# Designing a minibinder for a glyoxalase-like protein

The target is a glyoxalase-like domain-containing protein from Enterobacterales.

Target sequence: MSVTGIEKLEFGVDDLTHCARFMRDFGLAGDASGQRFTTLSGARVELNPIHSPDLPPAFEAGNTLRRMTWGVADRAALDALRPKLSRQPAFREIDGALECQDPNGMTLRVQVTQTSRGDAER

Starting binder sequence: MRRAIDKFLFVLIILYDVFYVGRDESKSRKRFKFLMRLFDDDDDEDEEEEEFEELLEIAKRMKGWR

The two are predicted to dock like this:
């Protein structure tokens, strides 16, 4: 299995300032907006207003992680995961990525990796 | 597969959900086990449980830092 790791975490939050402070205190490097953060590996953490139309539907009340995006090395690795992902609720294929829900209802997205070691800003 | 960088992000997720928001850890545990089973060729349930407990302990230590 050629999983490359987590590429993005998308949070829905009610208090962007508080949650941005939380992410900085944890050790993430934020941009000028205080809503986008990166790790040394190039993974992204994004804070969005809880009602943002850009987020997947909420599966629970309040602040929560709304989508987790994982990368795999290539199309063959993604295709190998399809049978497992297709058995999850709300399975769909979008723009070459596979999406479904985890057991709690969180949106899980799996895609061929778009975050290489040289792709993120250094 | 060991993913040291992913451990950092899992600690973040646990810290956020369980200690910042105050949700029960059972949801985080369920999500972690599901993801490990999905992406890891090793299906030893005892190892998955031990790994989650390690991440939870790390998150507990970090909550005292705010």
């Amino acid at each position: 299995m050629s999983v490359t790791g987590i590429e993005k975490l998308e949070f829905g939050v009610d208090d962007l300032t508080h949650c941005a402070r939380f992410m900085r205190d944890f050790g993430l490097a934020g941009d000028a907006s205080g809503q986008r953060f990166t790790t040394l590996s190039g993974a992204r953490v994004e804070l969005n207003p809880i009602h943002s139309p850009d987020l997947p539907p909420a599966f629970e009340a309040g602040n929560t992680l709304r989508r987790m995006t994982w990368g795999v090395a290539d199309r063959a690795a993604l295709d190998a995961l399809r049978p497992k992902l297709s058995r999850q609720p709300a399975f769909r294929e979008i723009d070459g990525a596979l999406e479904c829900q985890d057991p709690n209802g969180m949106t899980l997205r799996v895609q061929v990796t778009q975050t290489s070691r040289g792709d993120a800003e250094r | 597969m060991r993913r040291a960088i992913d451990k950092f992000l899992f600690v973040l997720i646990i810290l956020y959900d369980v200690f910042y928001v105050g949700r029960d850890e059972s949801k985080s545990r369920k999500r972690f086990k599901f993801l490990m089973r999905l992406f890891d060729d090793d299906d030893d349930e005892d190892e998955e449980e031990e790994e989650f407990e390690e991440l939870l302990e790390i998150a507990k230590r970090m909550k005292g830092w705010r």

Every structure and effect described here is predicted by a model, and no binding has been measured.

## Helix contacts around target W70 and F26

Variant 1 introduces K27F, L35Y and F39M into the binder's second helix. K27 forms a salt bridge with target E60, while L35 and F39 flank target W70. The predicted effect is negative. F27 gives up the salt bridge, Y35 trades W70 for a hydrogen bond to target D102, and M39 loses target L81 and V110. Any of these changes could contribute.

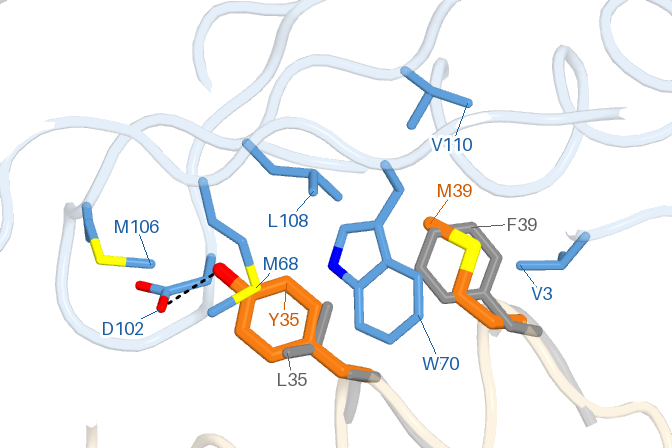
Binder F39M and L35Y near target W70, D102 and L108, with old side chains gray, new ones orange and target residues blue. The close-ups each come from a single predicted structure, whose polar contacts are dashed; the discussion ignores those that don't recur across predictions.

Variant 2 combines I5V, D6E and F39L. I5 touches target S41, D6 hydrogen-bonds to the backbone of target I6, and F39 lies among target V3, W70, L81 and V110. The predicted effect is neutral, so the starting design remains the running best. V5 and E6 preserve their contacts, while L39 retains only V3 and W70. A smaller hydrophobic residue at 39 seems tolerable in this combination.

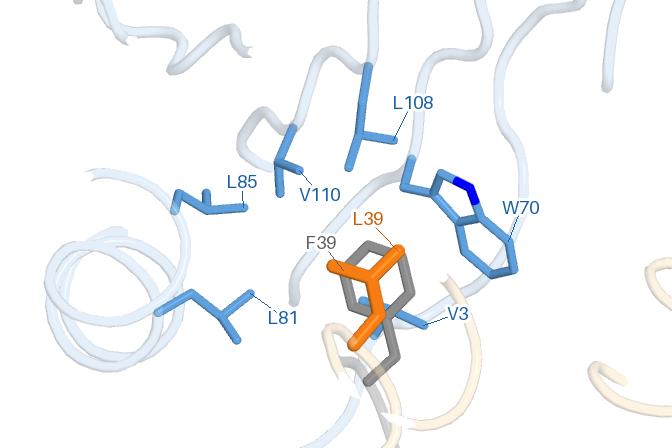
Binder F39L with target V3, W70, L81 and V110.

Variant 3 makes F8L, L9I and L35N. F8 rests against target F26, L28 and T39, L9 against target I6, and L35 against target M68, W70 and L108. Here the prediction is negative. L8 only grazes F26, and I9 still meets I6. N35 hydrogen-bonds to W70 but loses its other partners, suggesting that an amide suits this oily patch poorly.

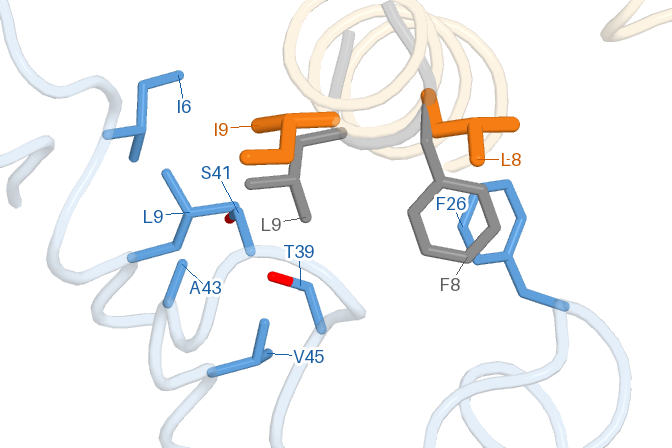
Binder L9I and F8L near target I6, F26 and T39.

## The connecting loop and the end of helix 1

Variant 4 carries I13V, R23M and R31M. I13 contacts target L9 and L65, R23 forms a salt bridge with target E60 and hydrogen bonds to nearby backbone, and R31 touches target M106. The predicted effect is positive, and all three mutations enter the running best. V13 and M31 keep the same partners, while M23 lies against target F59 and E60. Methionine may suit these partly nonpolar surroundings better than charged arginine, though the individual contributions are unknown.

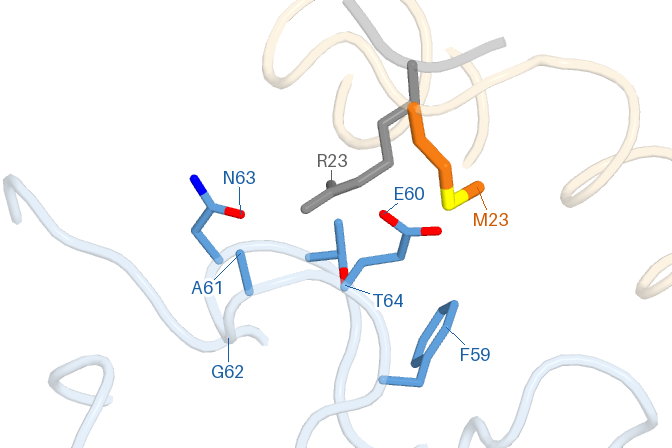
Binder R23M beside target F59, E60 and N63.

Variant 5 pairs Y20S with V21G. Y20 covers target H18, C19 and F22 and hydrogen-bonds to H18, while V21 touches target N63 and T64. A strongly negative effect is predicted. S20 bonds to the N63 backbone, and G21 has no lasting contact. The lost nonpolar surface probably matters, and glycine may also loosen the helix.

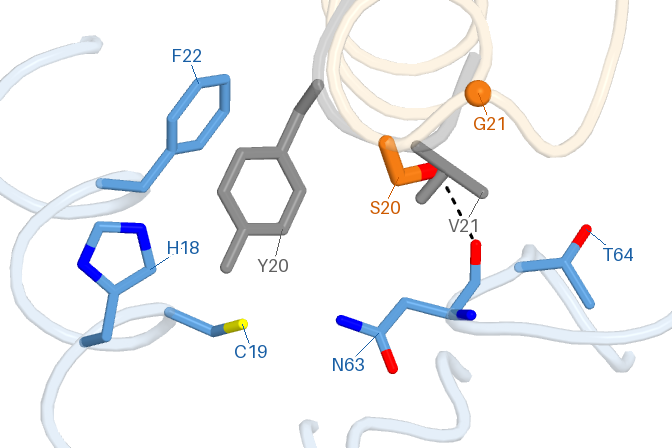
Binder Y20S and V21G near target H18, F22, N63 and T64.

Variant 6 combines Y20S with F8K and K30R. Besides the ring of Y20, it replaces F8, which meets target F26 and L28, and K30, which meets target P103. The predicted effect is strongly negative. S20 is disengaged and K8 only brushes F26, although R30 adds a hydrogen bond to target N104. Y20S is shared with variant 5, making it the likeliest cause.

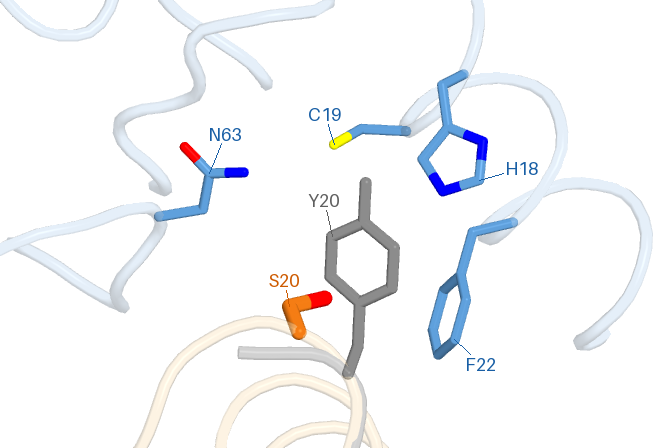
Binder Y20S with target H18, C19 and F22.

## Helix 1 and the target's N-terminal region

Variant 7 introduces D6L, Y16M and K30R. D6 bonds to the backbone of target I6, Y16 sits among target F11, C19, F22, M23 and T64, and K30 touches target P103. The model predicts a large negative effect. The binder shifts, leaving L6 without a partner and M16 skimming target F11 and L65, while R30 stays at P103. Removing a polar anchor and an aromatic one together may allow this movement.

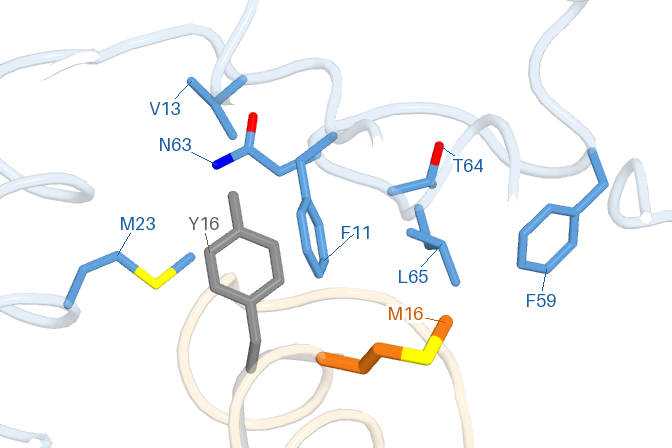
Binder Y16M near target F11, M23 and L65.

Variant 8 changes two aspartates through D6T and D17V. They hydrogen-bond to the backbones of target I6 and L65, respectively. The predicted effect is strongly negative. Neither replacement holds a contact, and the binder moves. The aspartates probably help position helix 1, and branching near the backbone makes threonine and valine less favorable in a helix.

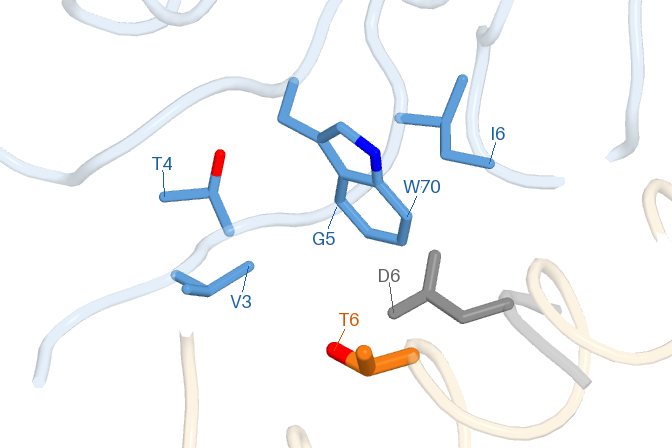
Binder D6T beside target G5, I6 and W70.

Variant 9 makes L9F and F39I. Binder L9 touches target I6, L9 and T39, and F39 occupies the pocket beside target W70. Together they have a large negative predicted effect. F9 adds target A43, while I39 loses target L81 and V110. Leucine lost the same partners in the neutral variant 2, so crowding by F9 or isoleucine's shape may matter more.

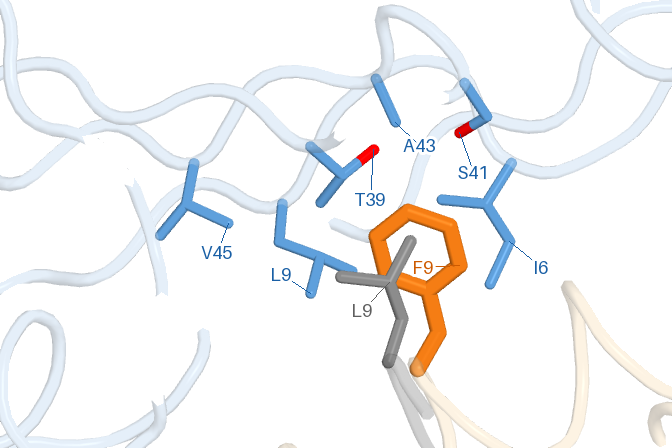
Binder L9F among target I6, L9, T39 and A43.

Variant 10 brings together L12Y, F39L and M62N. L12 nestles against target M23, F26 and V45, F39 adjoins target W70, and M62, in helix 3, touches F26. The predicted effect is strongly negative. The model cannot place this binder reliably, so its new contacts are unknown. Because F39L was tolerated earlier, suspicion falls on the bulkier Y12 or polar N62 at the F26 patch.

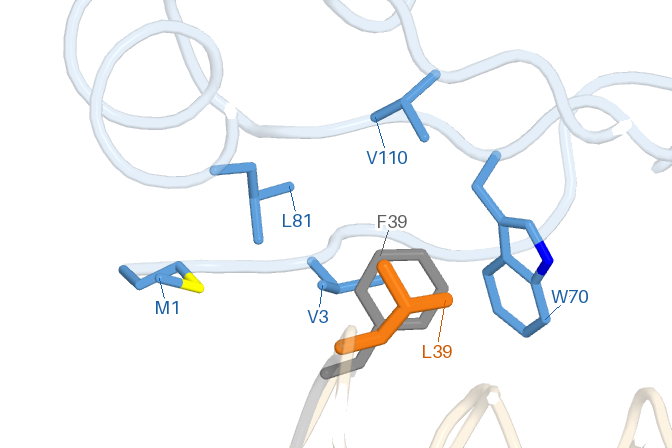
Binder F39L with target V3, W70 and L81.

Variant 11 pairs Y16L with L38V. Y16 spans the hollow around target F11, C19 and F22, and L38 meets target L81, K84 and L85. The prediction is strongly negative. L16 no longer reaches target C19 or T64, and V38 loses L81, though its backbone bonds to K84. Both smaller side chains probably leave space unfilled.

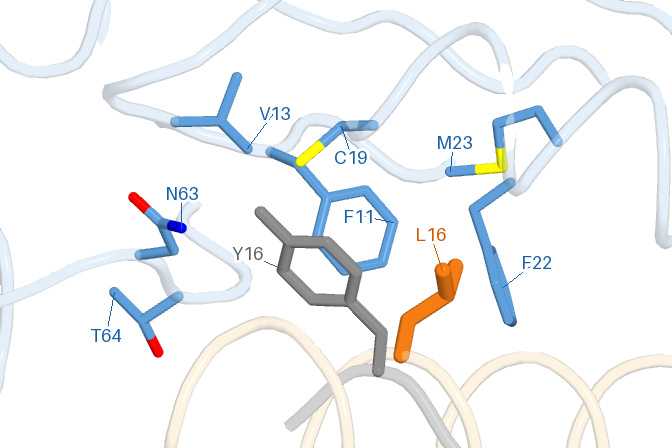
Binder Y16L among target F11, C19, F22 and M23.

Variant 12 carries I5A and K63H. I5 touches target T39 and S41, whereas K63 has no stable partner on the target. The effect is predicted to be positive, and both mutations join the running best. A5 only brushes S41, and H63 remains unengaged. The contacts do not explain the gain, although alanine's preference for helices could contribute.

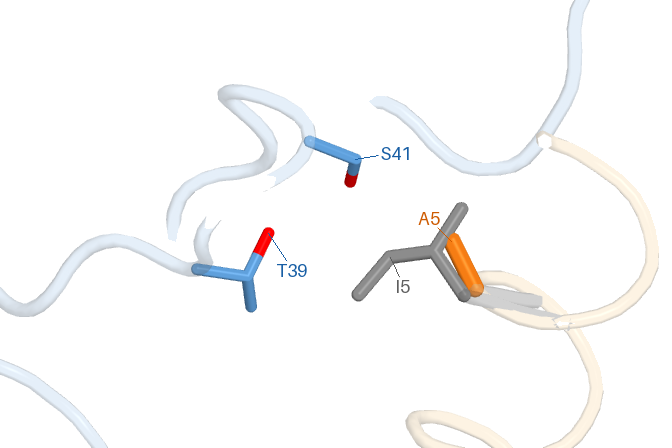
Binder I5A beside target T39 and S41.

## The hydrophobic faces of helices 1 and 2

Variant 13 combines F8Y, D17S and L35F. F8 contacts target F26 and L28, D17 bonds to the backbone of target L65, and L35 meets target M68, W70 and L108. A large negative effect is predicted. Y8 gains a hydrogen bond to the F26 backbone and F35 adds target M106, but S17 loses contact. The missing aspartate or crowding at 35 may outweigh those additions.

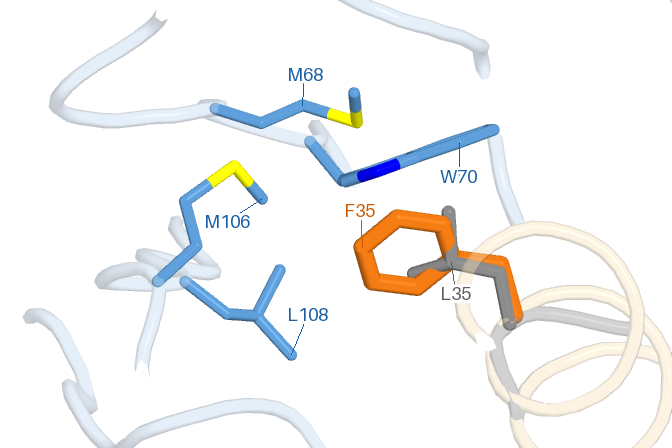
Binder L35F among target M68, W70, M106 and L108.

Variant 14 makes Y16V and F34W. Y16 touches target F11, C19, F22 and M23, while F34 lies against target Q88, D102, P103 and L108. The predicted effect is negative. W34 spreads onto target C100 and Q101 and hydrogen-bonds to Q88, but V16 keeps only F11 and F22. Any benefit from tryptophan seems insufficient to offset the smaller residue at 16.

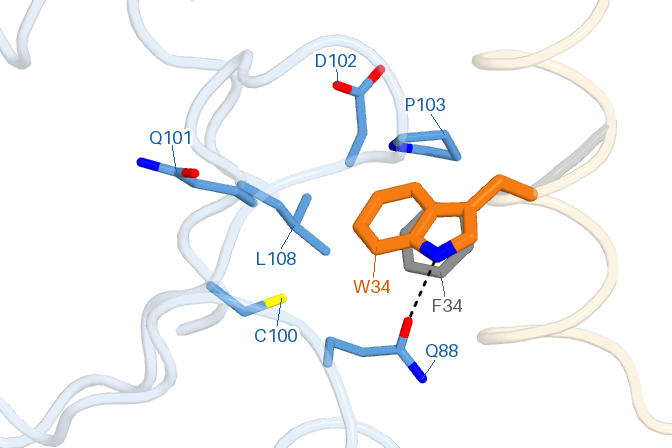
Binder F34W near target Q88, C100, P103 and L108.

Variant 15 introduces F8Y, D17S and L38A. F8 and D17 have the partners described for variant 13, and L38 rests against target L81, K84 and L85. This combination is predicted to have a negative effect. Y8 again bonds to the backbone of target F26, S17 again disengages, and A38 retains only a backbone bond to K84. The recurring loss of D17 is a plausible cause, alongside reduced packing at 38.

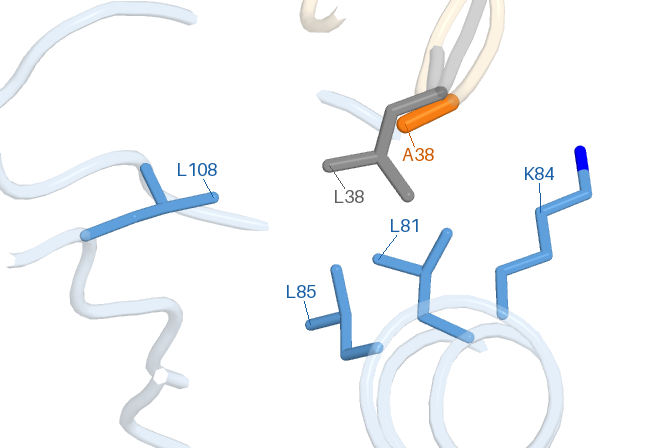
Binder L38A with target L81, K84 and L85.

Variant 16 carries D6I, V11M and V21S. D6 touches target G5, I6 and W70, V11 meets target F26, and V21 meets target N63 and T64. The predicted effect is strongly negative. M11 keeps F26 and S21 keeps T64, but isoleucine at 6 cannot make aspartate's hydrogen bond to the target backbone. That bond may be important, since glutamate preserved it in the neutral variant 2.

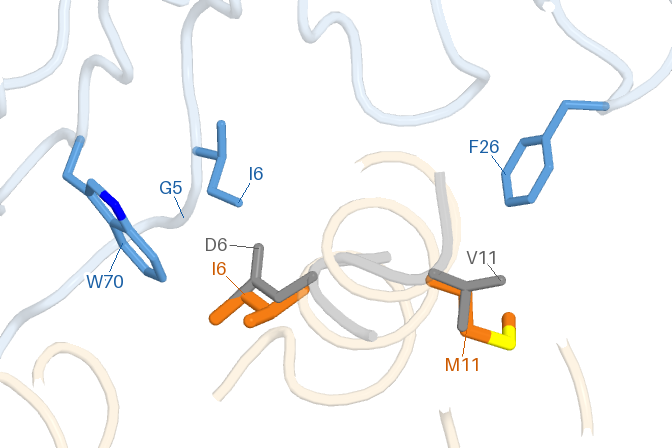
Binder D6I and V11M near target I6, F26 and W70.

Variant 17 pairs F34D with L38I. F34 covers target Q88, D102, P103 and L108, and L38 lies against target L81, K84 and L85. The model predicts a strongly negative effect. D34 only grazes target P103 and N104, while I38 moves toward Q88 and D102. Replacing a ring with a negative charge near the acidic D102 is probably the main problem.

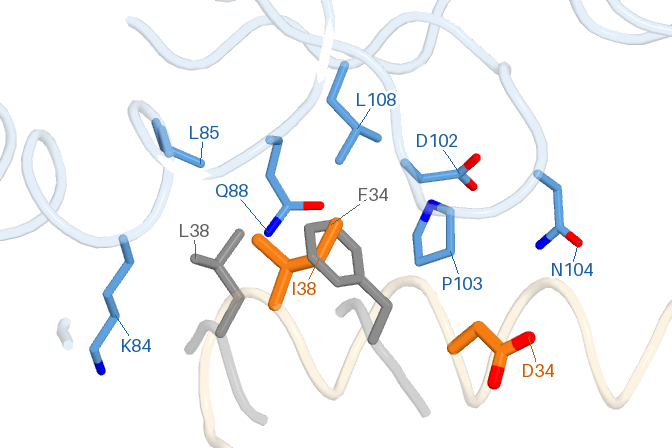
Binder L38I and F34D near target L85, Q88, D102 and P103.

Variant 18 combines R2K and Y16M. R2 makes marginal contact with target T4 and T115, whereas Y16 sits among target F11, C19, F22 and M23. The predicted effect is large and negative. K2 has no partner, and M16 loses C19. With R2 so peripheral, this is the clearest hint that a flexible hydrophobic chain cannot replace the tyrosine.

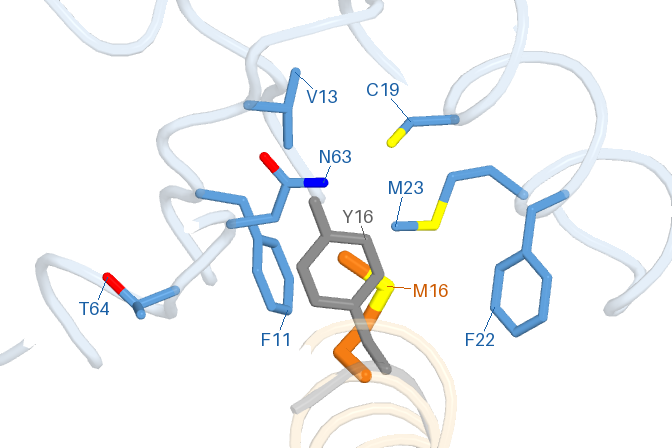
Binder Y16M among target F11, C19, F22 and M23.

Variant 19 introduces F8K, L38I and R66Q. F8 touches target F26 and L28, L38 meets target L81, K84 and L85, and R66 has no lasting target contact. The predicted effect is positive, and all three mutations enter the running best. K8 still lies against F26, I38 keeps K84 and L85, and Q66 stays free. These contacts offer no clear explanation, but the result suggests that Y20S and F34D, rather than F8K and L38I, drove the losses in variants 6 and 17.

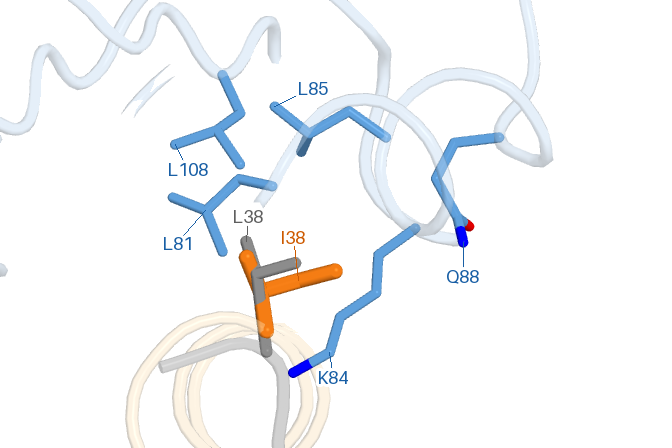
Binder L38I with target L81, K84 and L85.

## What the target wants from a binder

Variant 19 is the best design overall, carrying I5A, F8K, I13V, R23M, R31M, L38I, K63H and R66Q. Its interface is modelled with confidence, and its predicted improvement over the start is large.

Final binder sequence: MRRAADKKLFVLVILYDVFYVGMDESKSRKMFKFLMRIFDDDDDEDEEEEEFEELLEIAKRMHGWQ

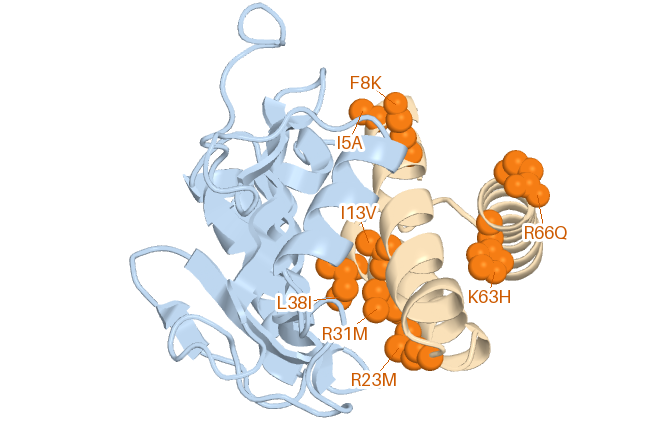
The final complex, with the target pale blue, the binder pale orange and side chains that differ from the start as orange spheres.

On binder helix 1, the predictions favor tyrosines at 16 and 20 against target C19 and F22, with leucines at 9 and 12 filling neighboring nonpolar sites. They also favor an acidic residue at 6 and aspartate at 17, which bond to the backbones of target I6 and L65.

On helix 2, they favor an aromatic ring at 34 beside target P103, leucine at 35 against target M68 and W70, leucine or isoleucine at 38, and phenylalanine, or possibly leucine, at 39. Positions 5 and 8 accept alanine and lysine, and methionines can replace the arginines at 23 and 31.

Because every variant combines mutations, these preferences remain inferences. The predictions argue against shrinking either tyrosine, removing either acidic anchor, placing a charge at 34, or enlarging 9, 12 or 35 merely to gain contacts.